# Editing a minibinder against a CRM domain-containing protein

The target is a CRM domain-containing protein from Acidithiobacillales.

Target sequence: MLSSKERQALKARAHPLQPVLLVGSAGLGPALMEELDRVLLHHELIKVRLPAVERELRDAMVAEILATSGAEAIARIGRILILYRPRPPEPGTLASAATPVPARKVAARRTRH

Starting binder: GLTMRQYFENFLRDMEDADSRLARRLARAIRRFLRNGGLEDAERFLREAQSIYRRNASSPEDEELFDSFLHAFKVAVKAEQ

The predicted pose of the binder on its target:
Amino acid sequence: MLSSKERQALKARAHPLQPVLLVGSAGLGPALMEELDRVLLHHELIKVRLPAVERELRDAMVAEILATSGAEAIARIGRILILYRPRPPEPGTLASAATPVPARKVAARRTRH
Amino acid sequence: GLTMRQYFENFLRDMEDADSRLARRLARAIRRFLRNGGLEDAERFLREAQSIYRRNASSPEDEELFDSFLHAFKVAVKAEQ
Repeated sequence: MLSSKERQALKARAHPLQPVLLVGSAGLGPALMEELDRVLLHHELIKVRLPAVERELRDAMVAEILATSGAEAIARIGRILILYRPRPPEPGTLASAATPVPARKVAARRTRH
Repeated sequence: GLTMRQYFENFLRDMEDADSRLARRLARAIRRFLRNGGLEDAERFLREAQSIYRRNASSPEDEELFDSFLHAFKVAVKAEQ
């Protein structure tokens, strides 16, 4: 469970993002859920644009997304859903010995002003 | 990184279909600021937005929207420094 401070930091990180997934009015299918899993593994923090449907149906879609993806909802802004799912640590007993130069080094090098 | 204008443009896009009285009035204020304002106007814009919130907020969704706006505002102003 995220602390209030962690949640606020994630909201700040989300501001510049553009949606990486657009959910159509047909809703959630296996292909979309597989893509959601893939983008969460790659980015951890994403924006999803929900369809222009009845609020109750949109709420049901959000509930299904959270239940099936394991992501946490950081915020909702109209049709935008902000999701966070940290990558699991690498499996195995040698994680500390194997981590000095991870393959995804680029994301850790961001500079802020 | 993004400019102040781009942060506010992204926020407007994110809130496009928020349909409360607060959302509509906040969006109008943001658009007005984008047409006419710069960094020197940011404090006045913030006060206007806070007044809009006090007069129009009616739900937890409105509170979350305005909290998100405050975060966007802080980041946007910092981008101009």

All structures and binding outcomes here are computed predictions, not laboratory measurements.

## Y7L+F11W

Q: Binder residues Y7 and F11 sit in helix 1 of the starting design, our first parent, which has no reliable placement on the target. Is Y7L+F11W likely to hurt the interaction?

A: No, predicted binding stays about the same. The mutant also lacks a reliable placement, and the parent stays.

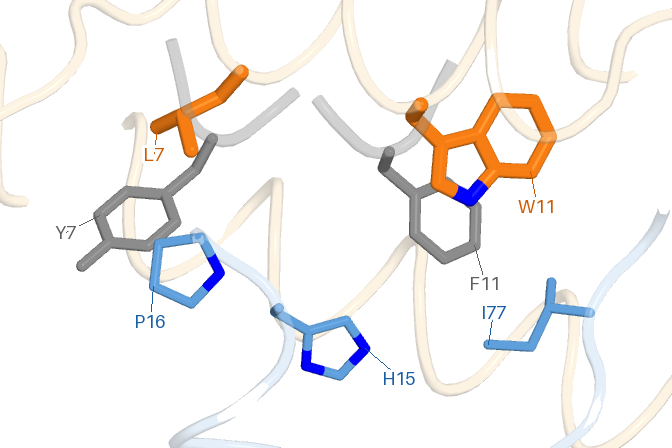
Y7L+F11W, with old side chains gray, new ones orange, and target H15, P16 and I77 blue. Only one of the repeated predictions is pictured each time, with dashes for its possible hydrogen bonds; the discussion ignores those that don't recur across predictions.

## E16Y

Q: Binder E16 lies in a loop, its contacts unknown. Is E16Y affinity-enhancing, affinity-reducing or neutral?

A: Neutral, by prediction. The tyrosine finds no lasting partner and is not kept.

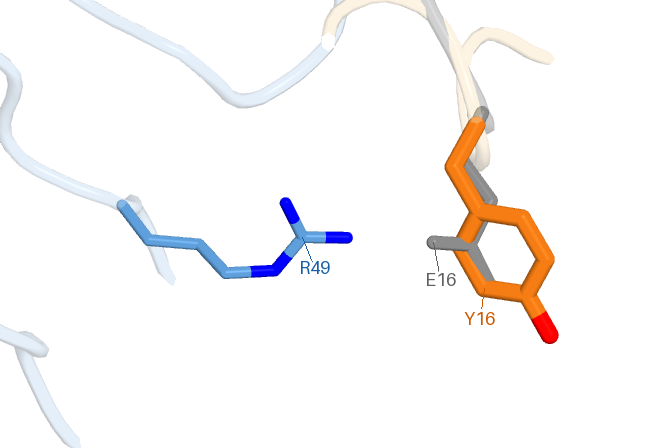
E16Y with target R49.

## D14R+D17L+L65A

Q: Binder D14 (helix 1), D17 (loop) and L65 (helix 4) have no assignable contacts. Would D14R+D17L+L65A tighten or loosen the grip?

A: It is predicted to loosen it and is dropped. Without a trustworthy pose, contacts cannot say why.

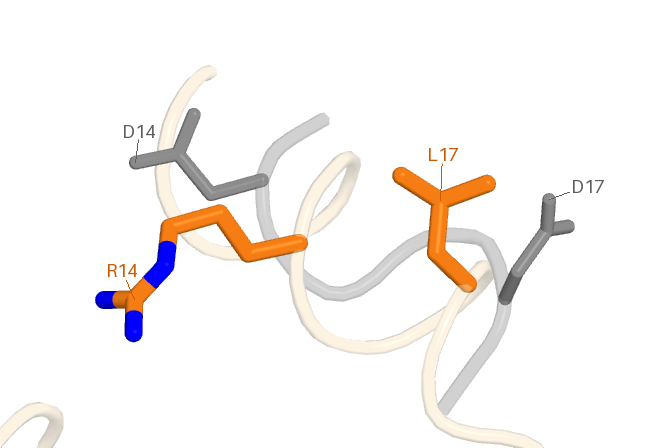
D14R+D17L, with the old binder laid onto the new pose and no target residue close enough to draw.

## S68W

Q: Binder S68 is a small polar residue in helix 4, also without known partners. Could S68W weaken the interaction?

A: Unlikely; it is predicted to strengthen it greatly, and this mutant becomes the parent. W68 nestles against target K11, A14, H15, A75, I77 and I82, while its backbone hydrogen-bonds to H15. The broad indole probably anchors the binder by covering a largely nonpolar patch that serine cannot fill.

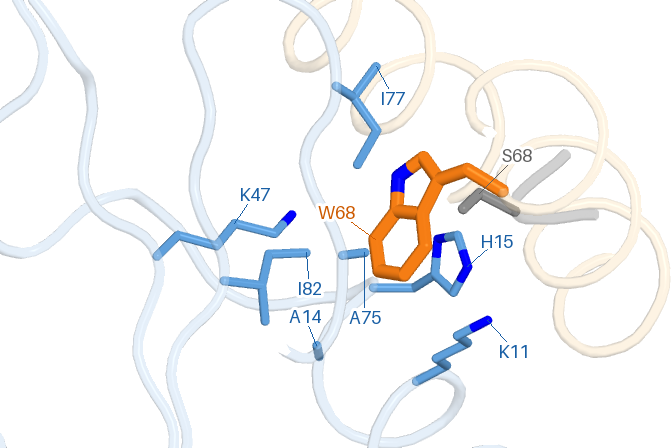
S68W with target K11, A14, H15, K47, A75, I77 and I82.

## L2F+H71V+A72G

Q: Binder loop residue L2 touches target P16. In helix 4, H71 touches target Q8, K11 and H15, hydrogen-bonding to Q8, while A72 rests on H15 and bonds to it through its backbone. Would L2F+H71V+A72G bind any differently from the parent?

A: Yes, more strongly in the model, making it the new parent. F2 still touches P16, V71 lies against target K11, A12 and H15, and G72 keeps only the backbone bond. Binder D14, D67 and W68 gain contacts with target I80, Q8 and K47, respectively, while binder D17 and V75 lose target R49 and H15. Smaller side chains may seat helix 4 better, but no single edit can be credited.

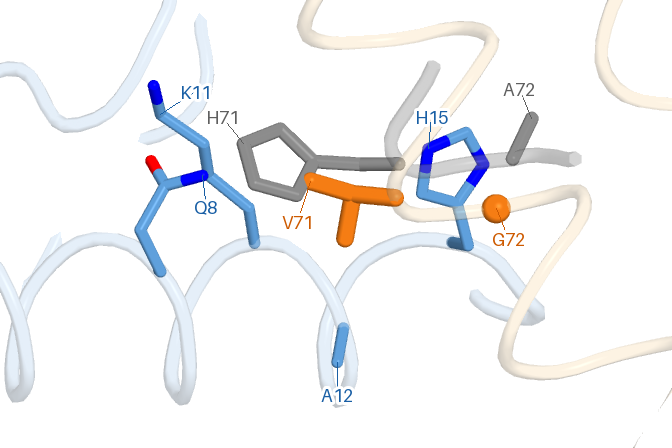
H71V+A72G with target Q8, K11, A12 and H15.

## D14P

Q: Binder D14, in helix 1, touches target I80 and forms a salt bridge with K47. Would D14P be worth keeping?

A: No, predicted binding declines. Proline touches target I77 and I80 but gives up the bridge, and binder E16 and D17 lose target R49 and R79, respectively. Both the lost charge and proline's strain on the helix may contribute.

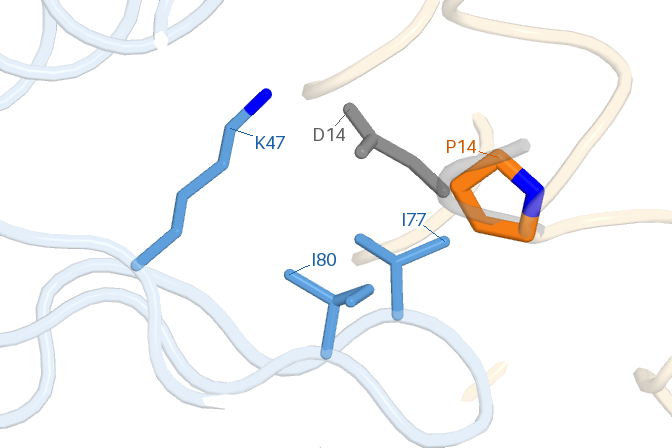
D14P with target K47, I77 and I80.

## D14Y+E64F

Q: Binder D14 pairs with target K47, and E64 in helix 4 hydrogen-bonds to the backbone of target R76. Is D14Y+E64F likely to hurt the interaction?

A: Yes, severely by prediction, so the parent stays. The mutant has no dependable pose, perhaps because aromatic rings cannot reproduce the acids' polar contacts.

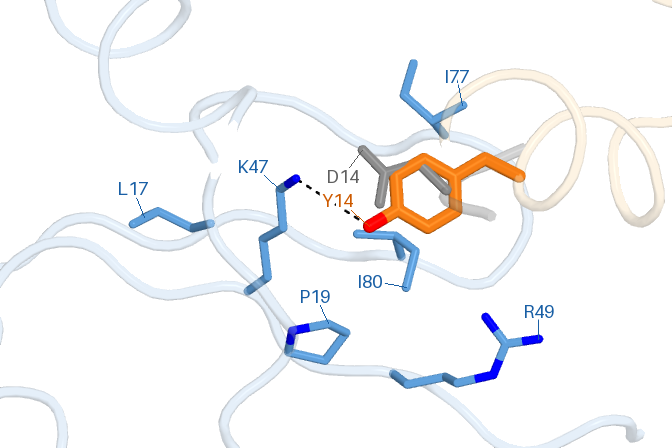
D14Y with nearby target residues, including K47, R49, I77 and I80.

## N10H

Q: Binder N10, in helix 1, hydrogen-bonds to target Q18. How would you classify N10H: affinity-enhancing, affinity-reducing or neutral?

A: Neutral in the model, and it is not adopted. Histidine leans on target P16 and Q18, and binder E64 gains packing with target A75 and R76. These contacts may offset the lost hydrogen bond.

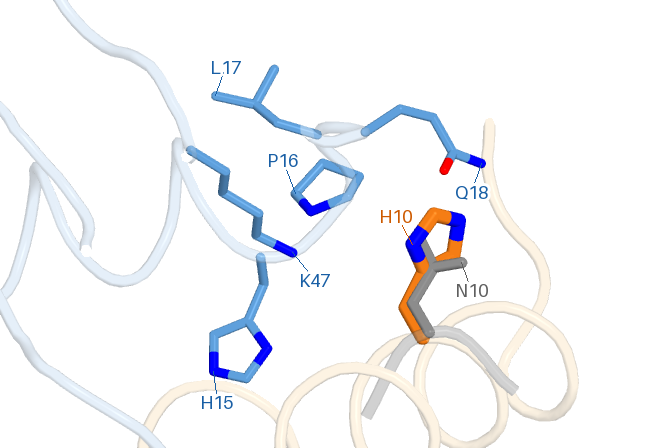
N10H with target H15, P16, L17, Q18 and K47.

## D14W+D67Q

Q: Binder D14 bridges to target K47, while D67 in helix 4 bridges to target K11 and hydrogen-bonds to Q8. Would D14W+D67Q tighten or loosen the grip?

A: The predicted grip loosens sharply, and both edits are discarded. No convincing placement remains. Removing two acids that face lysines is a plausible cause, as is tryptophan's bulk.

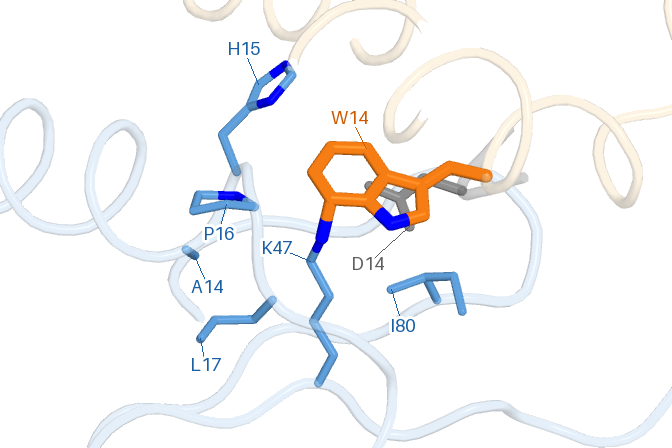
D14W with nearby target residues, including H15, K47 and I80.

## V71D

Q: Binder V71, in helix 4, lies against target K11, A12 and H15. Could V71D weaken the interaction?

A: Yes, it is expected to, so valine stays. D71 hydrogen-bonds to target Q8 and bridges to K11, but binder D67 loses those same interactions, and binder E16 loses its bridge to target R49. The new acid seems to take its neighbor's partners while sacrificing valine's packing.

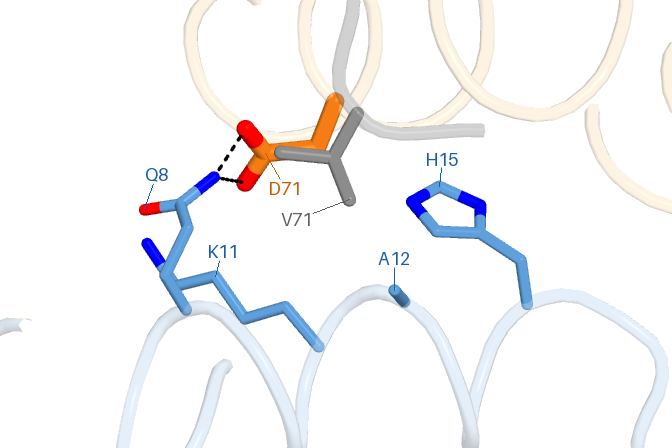
V71D with target Q8, K11, A12 and H15.

## R13L

Q: Binder R13, in helix 1, hydrogen-bonds to target Q18. Would R13L change how well the binder holds on?

A: No, predicted binding is essentially unchanged, and the parent stays. Leucine makes no persistent contact, suggesting the bond is dispensable, perhaps because binder N10 also reaches Q18.

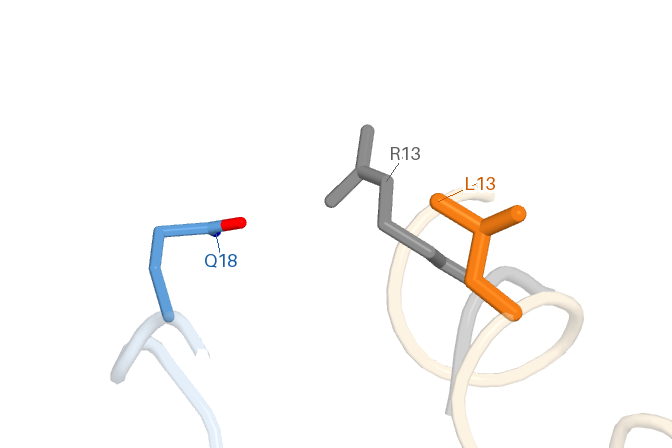
R13L with target Q18.

## D14L+W68T+V71D

Q: Binder D14 pairs with target K47, W68 covers the patch around target I77, and V71 touches target K11, A12 and H15. Would D14L+W68T+V71D be worth adopting?

A: No, predicted binding falls steeply, and the pose becomes uncertain. Losing the indole probably matters, but V71D is unfavorable alone and D14L removes a charge, so the blame cannot be divided.

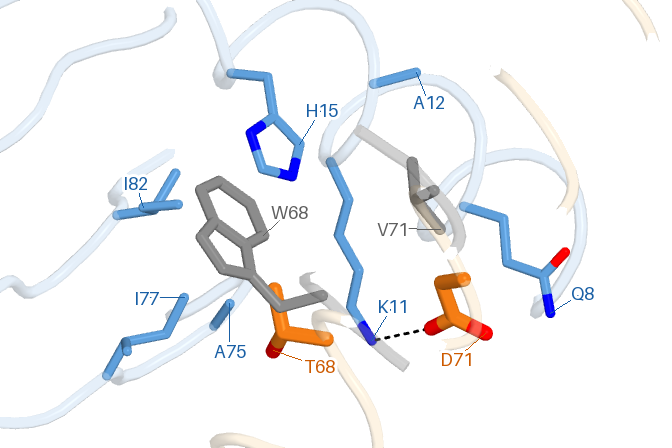
W68T+V71D with target Q8, K11, A12, H15, A75, I77 and I82.

## M15I+A57G

Q: Binder M15, in helix 1, grazes target I77, while loop residue A57 has no regular target partner. Is M15I+A57G likely to hurt the interaction?

A: No, it is predicted to help, and this mutant becomes the parent. Contacts at the edited positions are unchanged and do not explain the gain. Elsewhere, binder N10 gains a hydrogen bond to target L17's backbone, D17 bridges to target R49, and E64 meets target A75, while D14 leaves target I80. Either edit may subtly reseat the binder.

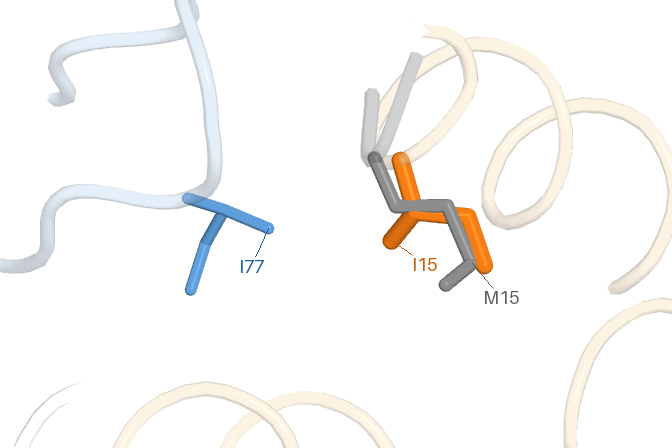
M15I with target I77.

## Y7R+D17I+V71E

Q: Binder Y7 rests on target H15 and P16, D17 bridges to target R49 and R79, and V71 touches target K11, A12 and H15. Does Y7R+D17I+V71E enhance affinity, reduce it or leave it alone?

A: It greatly reduces predicted affinity and is dropped. No clear pose survives, possibly because two packing residues become charged while an acid facing arginines becomes nonpolar.

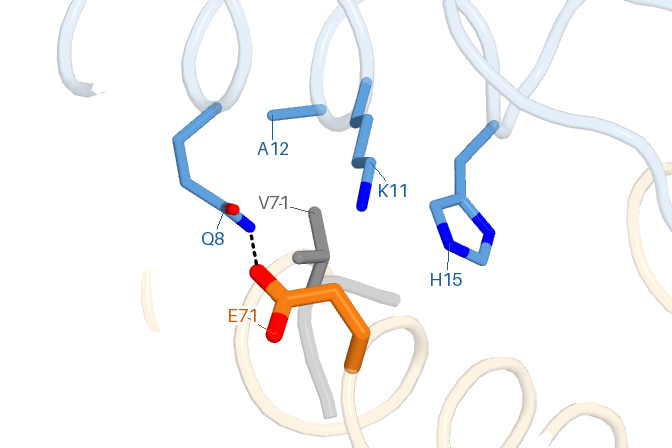
V71E with target Q8, K11, A12 and H15.

## F11S+D67N

Q: Binder F11, in helix 1, only brushes target H15, while D67 engages target Q8 and K11. Would F11S+D67N tighten or loosen the grip?

A: The modelled grip is far looser, so the parent stays. S11 still brushes H15, but N67 holds no partner. Binder L65 gains target I77, whereas Y7 loses target P16, and N10 and W68 lose hydrogen bonds to target L17 and H15, respectively. The lost charge may combine with weaker internal support from the binder's position 11.

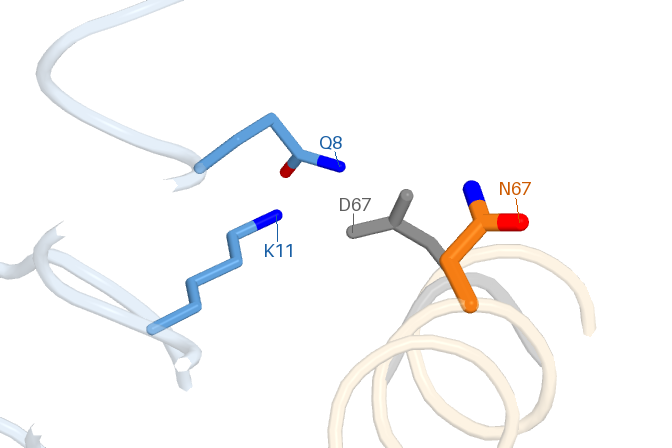
D67N with target Q8 and K11.

## E61I

Q: Binder E61, in helix 4, forms a salt bridge with target R55. Could E61I weaken the interaction?

A: Unlikely; computed binding stays similar, and the parent is retained. Isoleucine just skims R55. The bridge may add little because it is exposed to water.

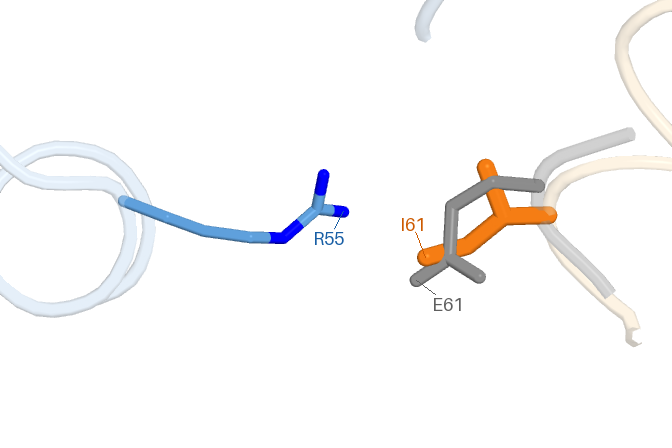
E61I with target R55.

## F11K

Q: Binder F11 makes only glancing contact with target H15. Would F11K bind any differently from the parent?

A: Yes, far more weakly by prediction, and it is discarded. The lysine hydrogen-bonds to target H15, but binder N10 loses its bonds to the target backbone at H15 and L17, and W68 loses target K47. As with the serine mutant, removing phenylalanine may disturb packing that positions other interface residues.

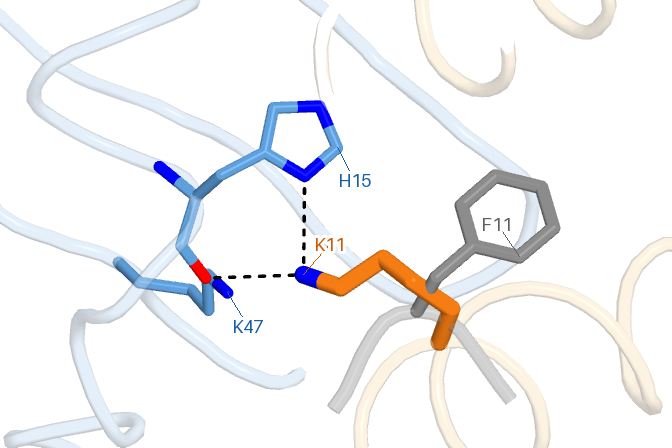
F11K with target H15 and K47.

## L2F+M15I+A57G+S68W+H71V+A72G

The best design carries these edits. It has a confidently modelled interface and is predicted to bind far better than the start.

Final sequence: GFTMRQYFENFLRDIEDADSRLARRLARAIRRFLRNGGLEDAERFLREAQSIYRRNGSSPEDEELFDWFLVGFKVAVKAEQ

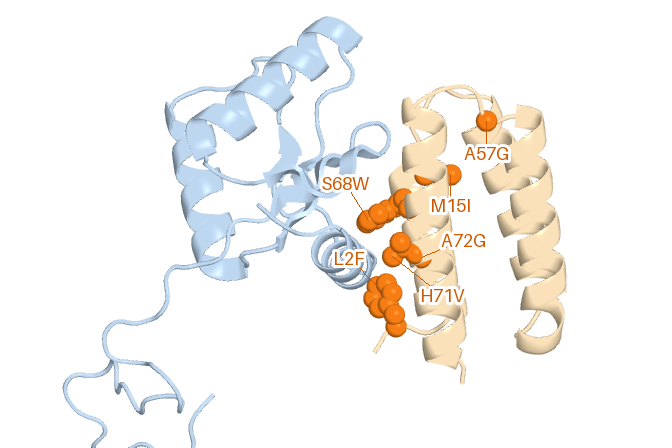
The final complex, with the target pale blue, the binder pale orange, and side chains that differ from the start as orange spheres.

## What this target wants

The predictions favor a large aromatic anchor at binder position 68, where tryptophan covers the patch around target A14, H15, I77 and I82. Beside it, position 71 suits a compact nonpolar valine better than an acid. F2, G72, I15 and G57 arrive in favorable combinations, so their individual worth is unknown.

Around the anchor, the predictions favor acids facing the target's basic residues: binder D14 with K47, D17 with R49 and R79, and D67 with K11, although most of this evidence comes from combined edits. Binder Y7 and N10 supply packing and hydrogen bonds along target H15 to Q18, with histidine tolerated at position 10. Binder R13 and E61 appear replaceable.

The predictions disfavor trading those three aspartates for uncharged residues, adding an acid that competes with D67, or making binder F11 polar, however little it touches the target.